# Designing a minibinder for a bacterial DUF86 domain-containing protein

The target was a bacterial DUF86 domain-containing protein.

Target sequence: MTVDREKIRQKLQFMRQELRELKKFQGMDISQFQSNSLYEAAATRMLQVAIEALLDICAHIISREGWGLPKSYVETVELAARNSLIPQQLEDTYKAMARFRNRVVHLYDEVDAAEIWDILQNHLEDFRPFMAAVIRRYLS

Starting minibinder sequence: MTEAEKVDYIAEDMVMDVIIAGAKDEKSIEKELANLVKLKQQEDEDADGGSSSAAERQRRLQLYQRAAAEALRILEEQQQ

Structure prediction before any mutation:
């Protein structure tokens, strides 16, 4: 079955829009970030939906390629890595994103502002190799 | 980061955005790159609240224009 390139394009566009908004928190020190609880709430939600866009792209590709029937977001990442959609050396990075999303959705009070702030300063670039790999394989 | 590294990083971003937008012919690619330069200028204005000098705004514009030229070169090479 053929992947839906327009669906992939739209989800990548959404992911890049969210990442542009998230980058507005870079350079803000932790005390500034903690000064307004709306910062944590907005950043957490935007991280959640950016990760969900990544997982949705993976799930779509897995389904259309027939790579398997994942039973979890972590298994979705495992199948994507096993089939070379994402680099093997980054598999653990993307599994960590799936676990973070699960914590945000299910274990709300297990996520704090310091963790969110650290992700915003140091880990937003982790989305870039995924986007590059999908573009190279399906949109080039 | 060196200026050349900044140009390359921004150009790679612009290449991704052009491909994601679905721009395929030279005219639509050039239009999309021009839009991306404008977007980056606006993002800078939003970030600094209009406090940057005219010289700094001009320097950033030149950086974005160089990146757009490099992105165009990359996209044209991909046609081979």
């Amino acid at each position: 079955m053929t992947v839906d390139r327009e669906k992939i394009r739209q989800k990548l566009q959404f992911m890049r829009q969210e990442l542009r908004e998230l980058k507005k928190f870079q350079g803000m020190d932790i005390s500034q970030f903690q000064s307004n609880s709306l910062y944590e709430a907005a950043a957490t939600r935007m991280l959640q939906v950016a990760i969900e866009a990544l997982l949705d792209i993976c799930a779509h590709i897995i389904s259309r390629e027939g790579w398997g029937l994942p039973k979890s977001y972590v298994e979705t990442v495992e199948l994507a890595a096993r089939n070379s959609l994402i680099p093997q050396q980054l598999e653990d990075t993307y599994k960590a994103m799936a676990r973070f999303r699960n914590r945000v959705v299910h274990l709300y009070d297990e996520v704090d502002a310091a963790e969110i702030w650290d992700i915003l300063q140091n880990h937003l670039e982790d989305f870039r190799p995924f986007m590059a790999a999908v573009i190279r394989r399906y949109l080039s | 980061m060196t200026e050349a590294e900044k140009v390359d990083y921004i150009a790679e971003d612009m290449v991704m955005d052009v491909i994601i937008a679905g721009a395929k012919d030279e005219k639509s690619i050039e239009k999309e790159l021009a839009n991306l330069v404008k977007l980056k200028q606006q993002e800078d204005e939003d970030a600094d609240g209009g406090s940057s000098s005219a010289a700094e705004r001009q320097r950033r514009l030149q950086l974005y224009q160089r990146a757009a030229a490099e992105a165009l070169r990359i996209l044209e090479e991909q046609q081979q």

All structures and binding effects described here were predicted by computer, and none was measured.

## Position 13 and the target's arginines

The first variant combined D13E and E26K, and it likely won on binding against the starting design. In the binder's first helix, D13 had formed salt bridges with target R16 and R128. Glutamate, longer by a methylene group, kept these and also reached target K23. Position 26, in the second helix, made no lasting contact as either glutamate or lysine, and binder Y9 lost its hydrogen bond to target R128. The added salt bridge was a plausible source of the gain, although neither mutation was tested alone. Both were carried forward in the running best.

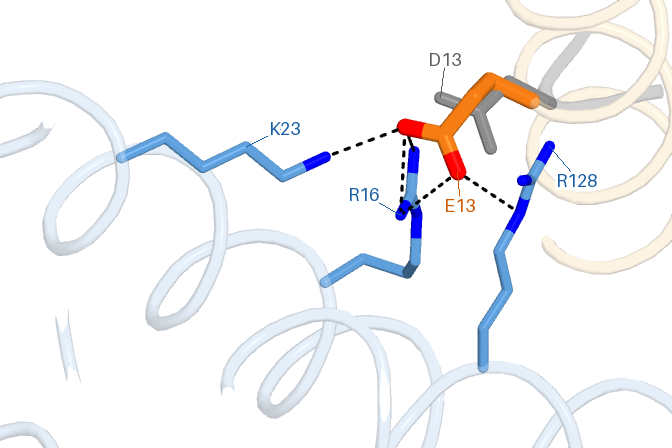
D13E is shown with target R16, K23 and R128, with the old side chain in gray, the new one in orange and target residues in blue. In every panel, a dashed line is a polar contact in that particular model; only those that persist from model to model count as bonds in the text.

E13W seemed to help predicted binding greatly. Tryptophan gave up the glutamate's salt bridges and lay against target R16, R128 and M131, while binder M16 gained contact with target M131 and A132. Arginine offers more than a charge, since its aliphatic stem and flat guanidinium group can both rest against an aromatic ring. Covering these surfaces and the nearby methionine was probably worth more than the exposed ion pairs had been. W13 joined the running best.

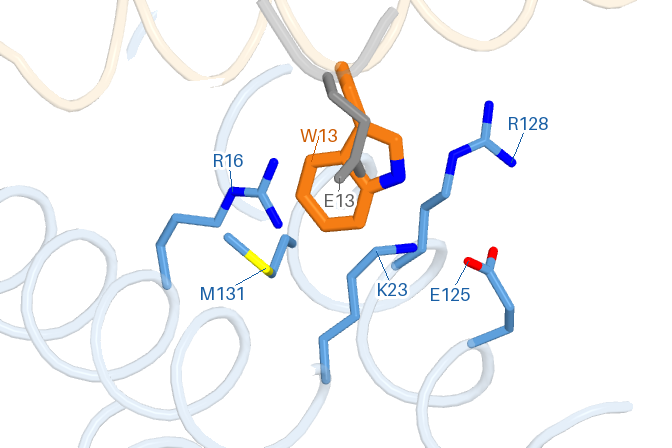
E13W is shown with target R16, K23, E125, R128 and M131.

## The first helix and the patch around target E125

The Y9L variant was predicted to perform far worse against the target than the running best. Y9, in the binder's first helix, had hydrogen-bonded to target E125 and rested against both E125 and R128. Leucine, which has no polar group in its side chain, kept only the contact with R128. Binder W13 picked up a hydrogen bond to E125, but this apparently could not replace what the tyrosine had supplied. Y9 was retained.

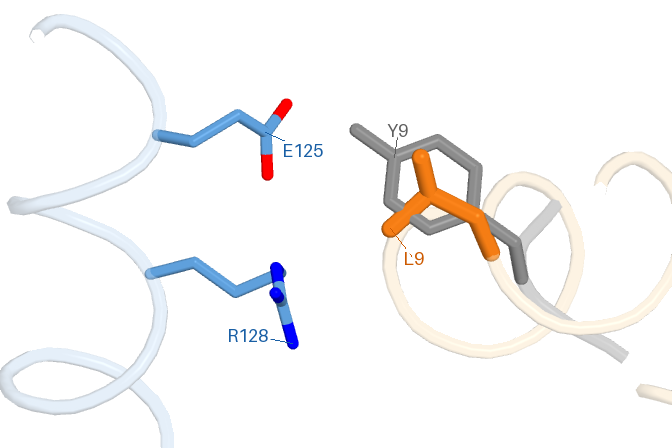
Y9L is shown with target E125 and R128.

What W13G and A21W together produced was much weaker predicted binding. Glycine scarcely reached target R16 and R128 and no longer covered M131. At position 21 of the first helix, where alanine had only grazed target R9 and Q13, tryptophan lay against target Q13, R16 and Q17. Backbone hydrogen bonds to the target were rearranged, and binder I19 lost contact with target L139. Removing the ring at position 13 was a likely cause, especially as glycine also tends to destabilize helices, but A21W could have contributed. Neither mutation was kept.

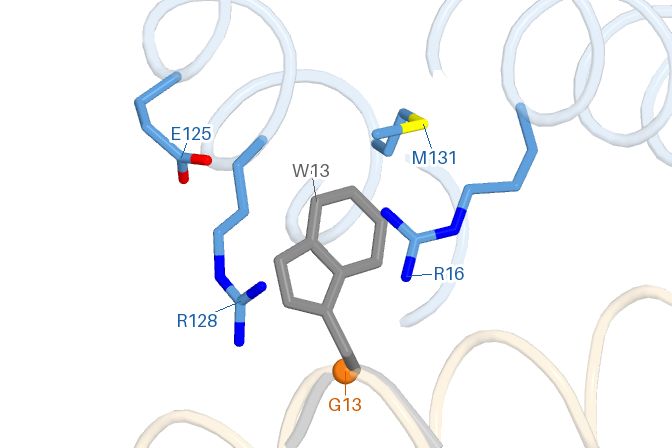
W13G is shown with target R16, E125, R128 and M131.

Following Y9E, the binder was expected to hold the target far less tightly. The tyrosine's hydrogen bond and close fit were replaced by a carboxylate near the like charge of target E125. Binder W13 again gained a hydrogen bond to E125, while binder I19 lost contact with target L139. Repulsion probably added to the cost of removing the ring, and the mutation was discarded.

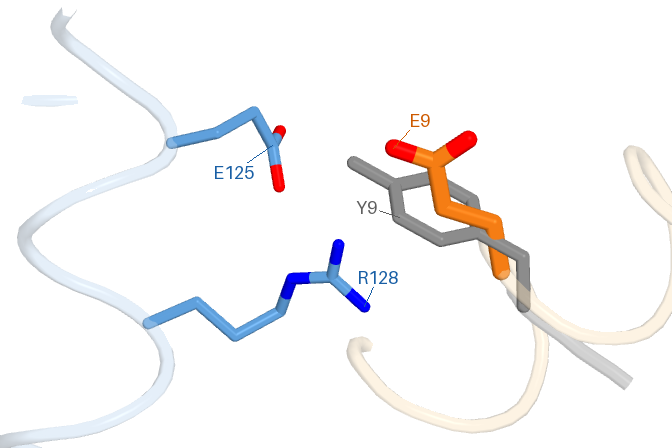
Y9E is shown with target E125 and R128.

## Contacts around target R20 and E125

E43Q seemed to leave predicted affinity about intact. E43, in the binder's second helix, had formed a salt bridge with target R20 in the starting design, but in the running best it only brushed that residue. Glutamine, similar in size but neutral, did the same. The charge at this position therefore appeared to contribute little, and the running best kept E43.

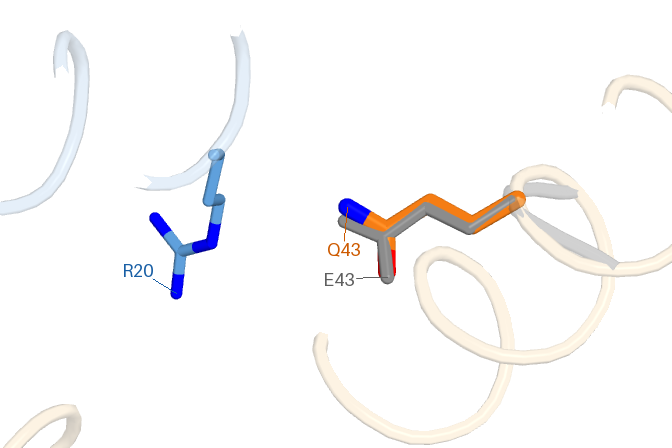
E43Q is shown with target R20.

Against the running best, Y9H likely lost on binding by a wide margin. Histidine preserved the hydrogen bond and close contact with target E125, but the smaller ring no longer lay against target R128. Binder W13 gained a hydrogen bond and contact with E125, and binder I19 lost target L139. Leucine had kept the R128 side of the tyrosine's role and histidine the E125 side, which suggested that the position needed both. Y9 stayed.

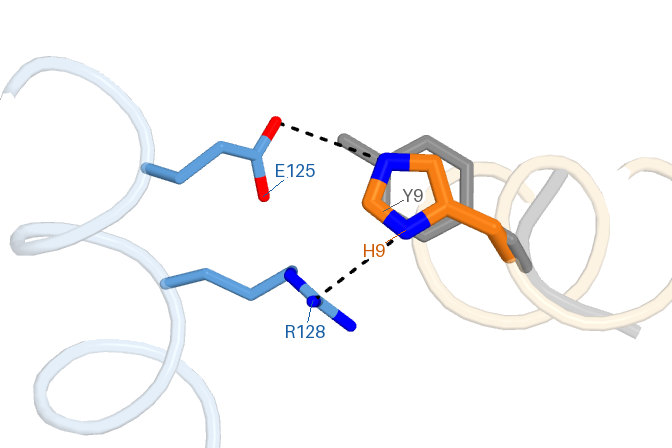
Y9H is shown with target E125 and R128.

L39F appeared to hurt binding in the prediction. L39, in the binder's second helix, had rested against target R20, and phenylalanine did so too, so the contacts did not explain the loss. The rigid ring may have fitted the space less well than the branched leucine. An aromatic residue beside an arginine was thus no guarantee of a predicted gain, and L39 remained.

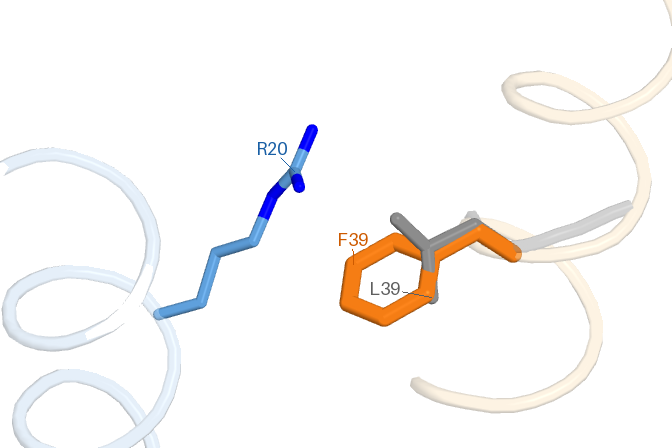
L39F is shown with target R20.

## The nonpolar patch and its charged border

The variant carrying Y9E and I20S performed far worse in the model than the running best. I20, in the binder's first helix, had nestled against target L12, Q13 and I135, with its backbone hydrogen-bonded to target R9. The variant could not be placed reliably on the target, so its contacts were unknown. Small, polar serine would be a poor cover for that largely nonpolar patch. However, Y9E alone had already caused a large predicted loss, leaving the share of I20S unresolved. Both were dropped.

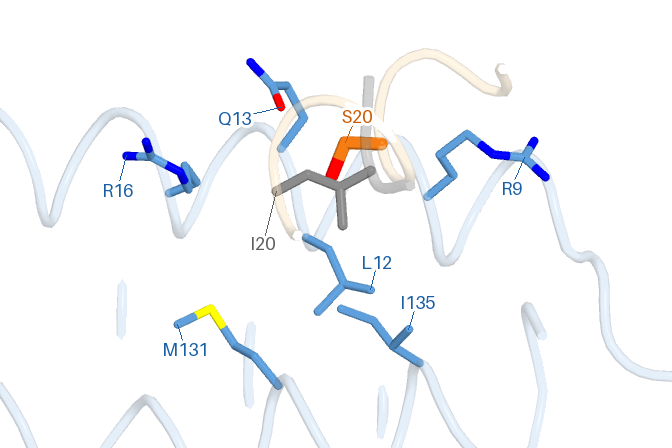
I20S is shown with target R9, L12, Q13, R16, M131 and I135.

The result of L39E was weaker predicted binding. Although glutamate might in principle have paired with target R20, it made only glancing contact where leucine had fitted closely. Together with L39F, this suggested that leucine's particular nonpolar shape suited the site better than either a larger ring or a complementary charge. The running best was unchanged.

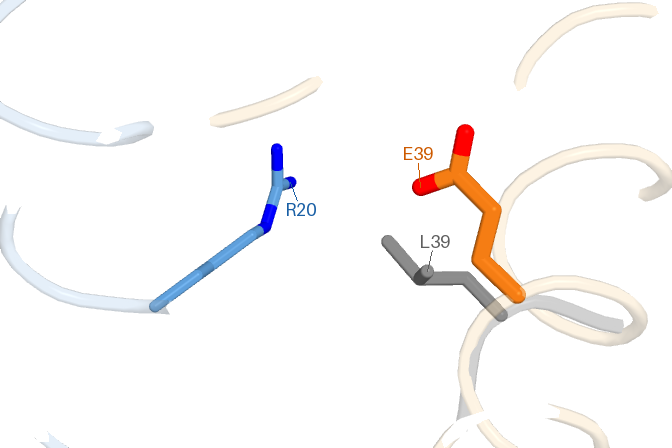
L39E is shown with target R20.

With D17W and A21Q, the binder was predicted to grip the target much less tightly. D17, in the first helix, had lain against target R16 and formed salt bridges with R16 and R20, whereas A21 had been peripheral. No trustworthy binding arrangement emerged for the variant. Replacing the aspartate with a bulky neutral ring would remove those ion pairs, a reasonable explanation, though the effect of A21Q could not be separated. Neither was adopted.

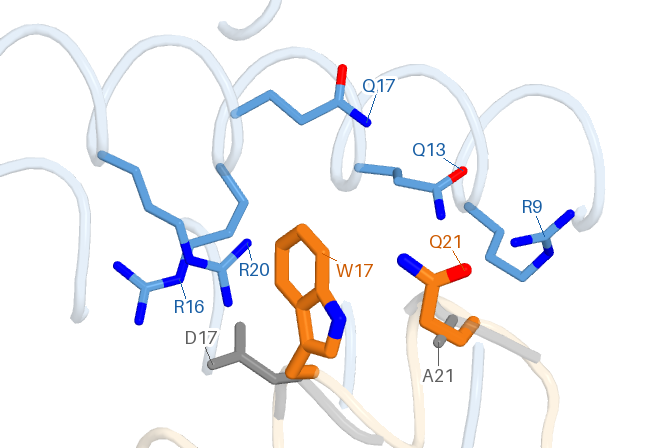
D17W and A21Q are shown with target R9, Q13, R16, Q17 and R20, with the variant laid onto the earlier design's pose.

## Positions 19, 21 and 43 at the rim

I19W and E43D together seemed to diminish predicted affinity sharply. I19, in the binder's first helix, had lain against target I135 and L139. Tryptophan kept those contacts and extended to target S140. In the second helix, the shorter D43 grazed target K24, where E43 had grazed R20. These contacts offered no clear reason for so large a loss, and the pair alone could not show which mutation was responsible. Both were set aside.

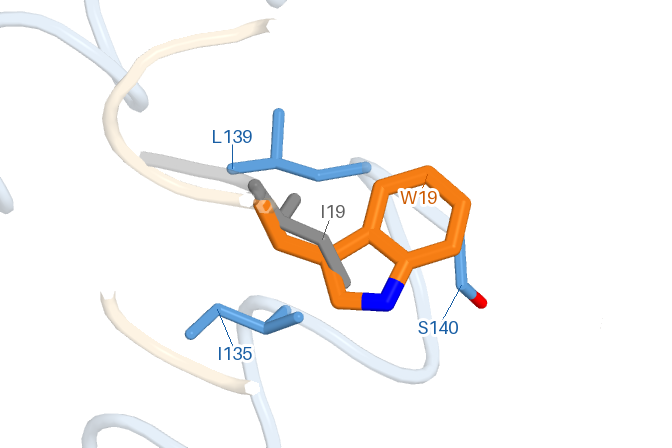
I19W is shown with target I135, L139 and S140.

Compared with the running best, the combination of A21D and E43W likely lost heavily on binding. Aspartate, like alanine, only skimmed target R9 and Q13, while tryptophan left target R20 and settled against K23 and K24. The new contacts did not account for the result. Aspartate's poor helix propensity or the bulk of the tryptophan might have been at fault, and neither mutation was carried forward.

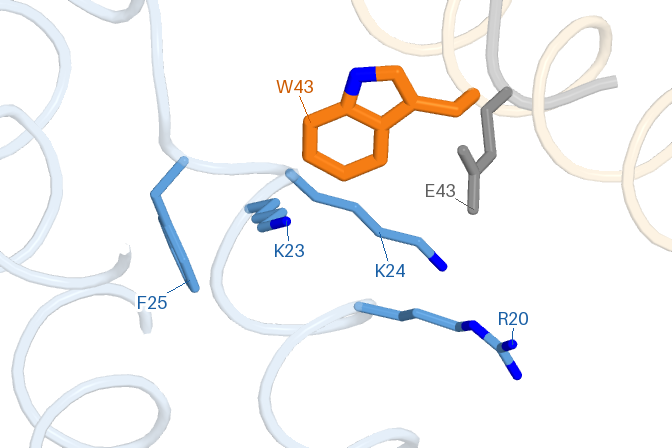
E43W is shown with target R20, K23, K24 and F25.

## The center of the binding face and the flanking helix

W13D with I20D appeared to hurt predicted binding severely, and the model gave no dependable placement of the binder. The pair removed both the ring that had covered target R16, R128 and M131 and the isoleucine that had met target L12, Q13 and I135. Aspartate had been accommodated at position 13 in the starting design, but at position 20 it would put a charge against nonpolar side chains. Both mutations plausibly contributed, and both were rejected.

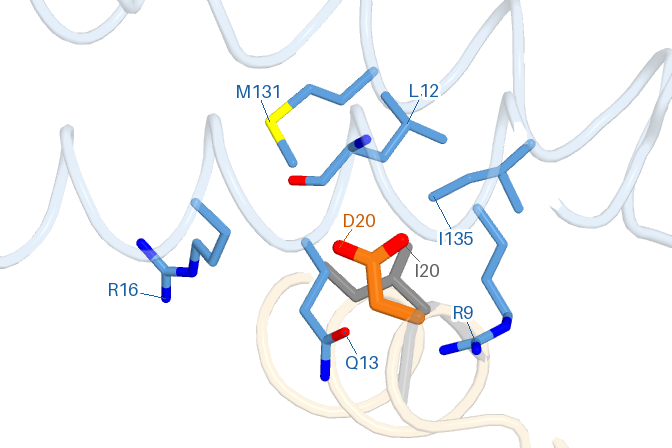
I20D is shown with target R9, L12, Q13, R16, M131 and I135, with the variant laid onto the earlier design's pose.

Against the target, the I20A variant was computed to perform far worse than the running best, and its bound position was likewise uncertain. This single mutation isolated position 20. Alanine is nonpolar, favors helices and retains the backbone groups that could hydrogen-bond to target R9. The loss therefore pointed to the isoleucine's bulk against target L12, Q13 and I135, consistent with the serine and aspartate variants. I20 was kept.

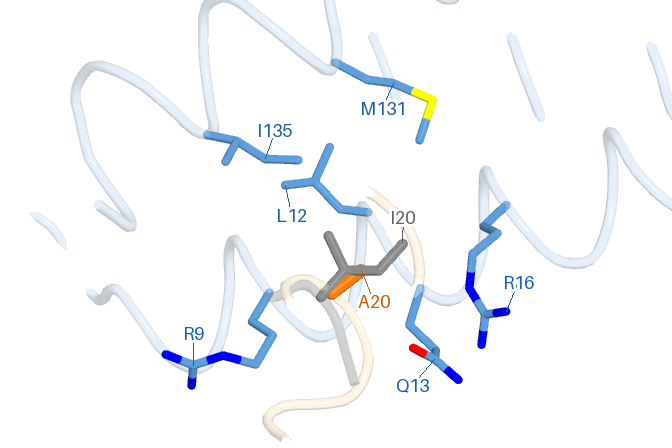
I20A is shown with target R9, L12, Q13, R16, M131 and I135.

D17Q and E43N together yielded much weaker predicted binding, with no reliable model of the complex. Glutamine could not reproduce the salt bridges from binder D17 to target R16 and R20, and asparagine shortened and neutralized a side chain that had only brushed R20. Both variants lacking D17 had fared badly, which suggested a need for its charge, but each carried another mutation that might have mattered. The running best stood.

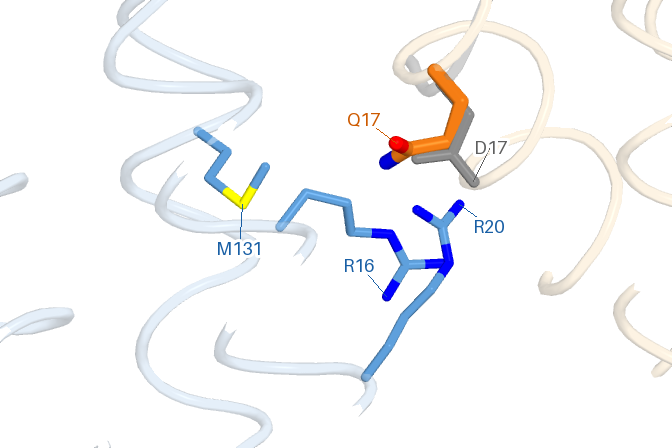
D17Q is shown with target R16, R20 and M131, with the variant laid onto the earlier design's pose.

Following E43D alone, the binder was expected to bind far less tightly. Light contact with target R20 gave way to equally light contact with K24, too small a change to explain the outcome. Because glutamine had been tolerated, side-chain length or helix propensity may have mattered more than charge. The result also meant that E43D could have accounted for the loss seen when it accompanied I19W. E43 was retained.

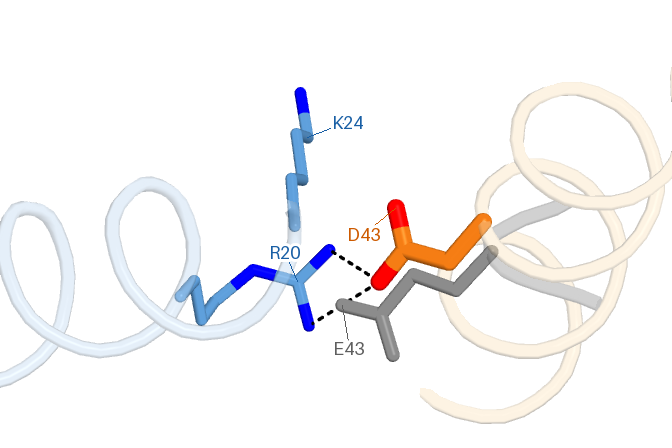
E43D is shown with target R20 and K24.

## What the target wants from a binder

The best design overall was the variant obtained with E13W, which differed from the start by D13W and E26K. It was predicted to bind far better than the starting design, and its interface was modelled with confidence.

Final sequence: MTEAEKVDYIAEWMVMDVIIAGAKDKKSIEKELANLVKLKQQEDEDADGGSSSAAERQRRLQLYQRAAAEALRILEEQQQ

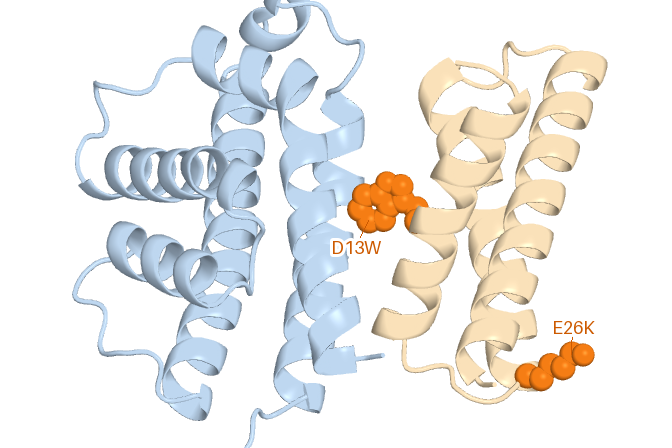
The whole final complex is shown with the target in pale blue, the binder in pale orange and the side chains that differ from the start as orange spheres.

The predictions favored an interface carried mainly by the binder's first helix. Position 13 did best as a tryptophan lying across target R16, R128 and M131, even at the expense of salt bridges. Position 9 called for tyrosine, which could hydrogen-bond to target E125 while resting against R128. Position 20 needed a substantial nonpolar side chain, here isoleucine, against target L12, Q13 and I135. Binder M16 and I19 extended the nonpolar contact over target M131, A132, I135 and L139, though neither was varied alone.

Around this center, the models placed binder D17 in salt bridges with target R16 and R20, and binder E12 with target R128. Support for D17 came only from paired mutations, and E12 was untested. In the second helix, the predictions preferred leucine at position 39, against target R20, and glutamate or glutamine at position 43.

The predictions argued against shrinking positions 9, 13 or 20, placing an acid beside target E125, or putting aspartate at position 43. Variants with tryptophan at positions 17, 19, 21 or 43 also fared poorly, although always alongside another mutation. Added bulk was rewarded only at position 13, where the ring could cover the target's arginines and methionine together.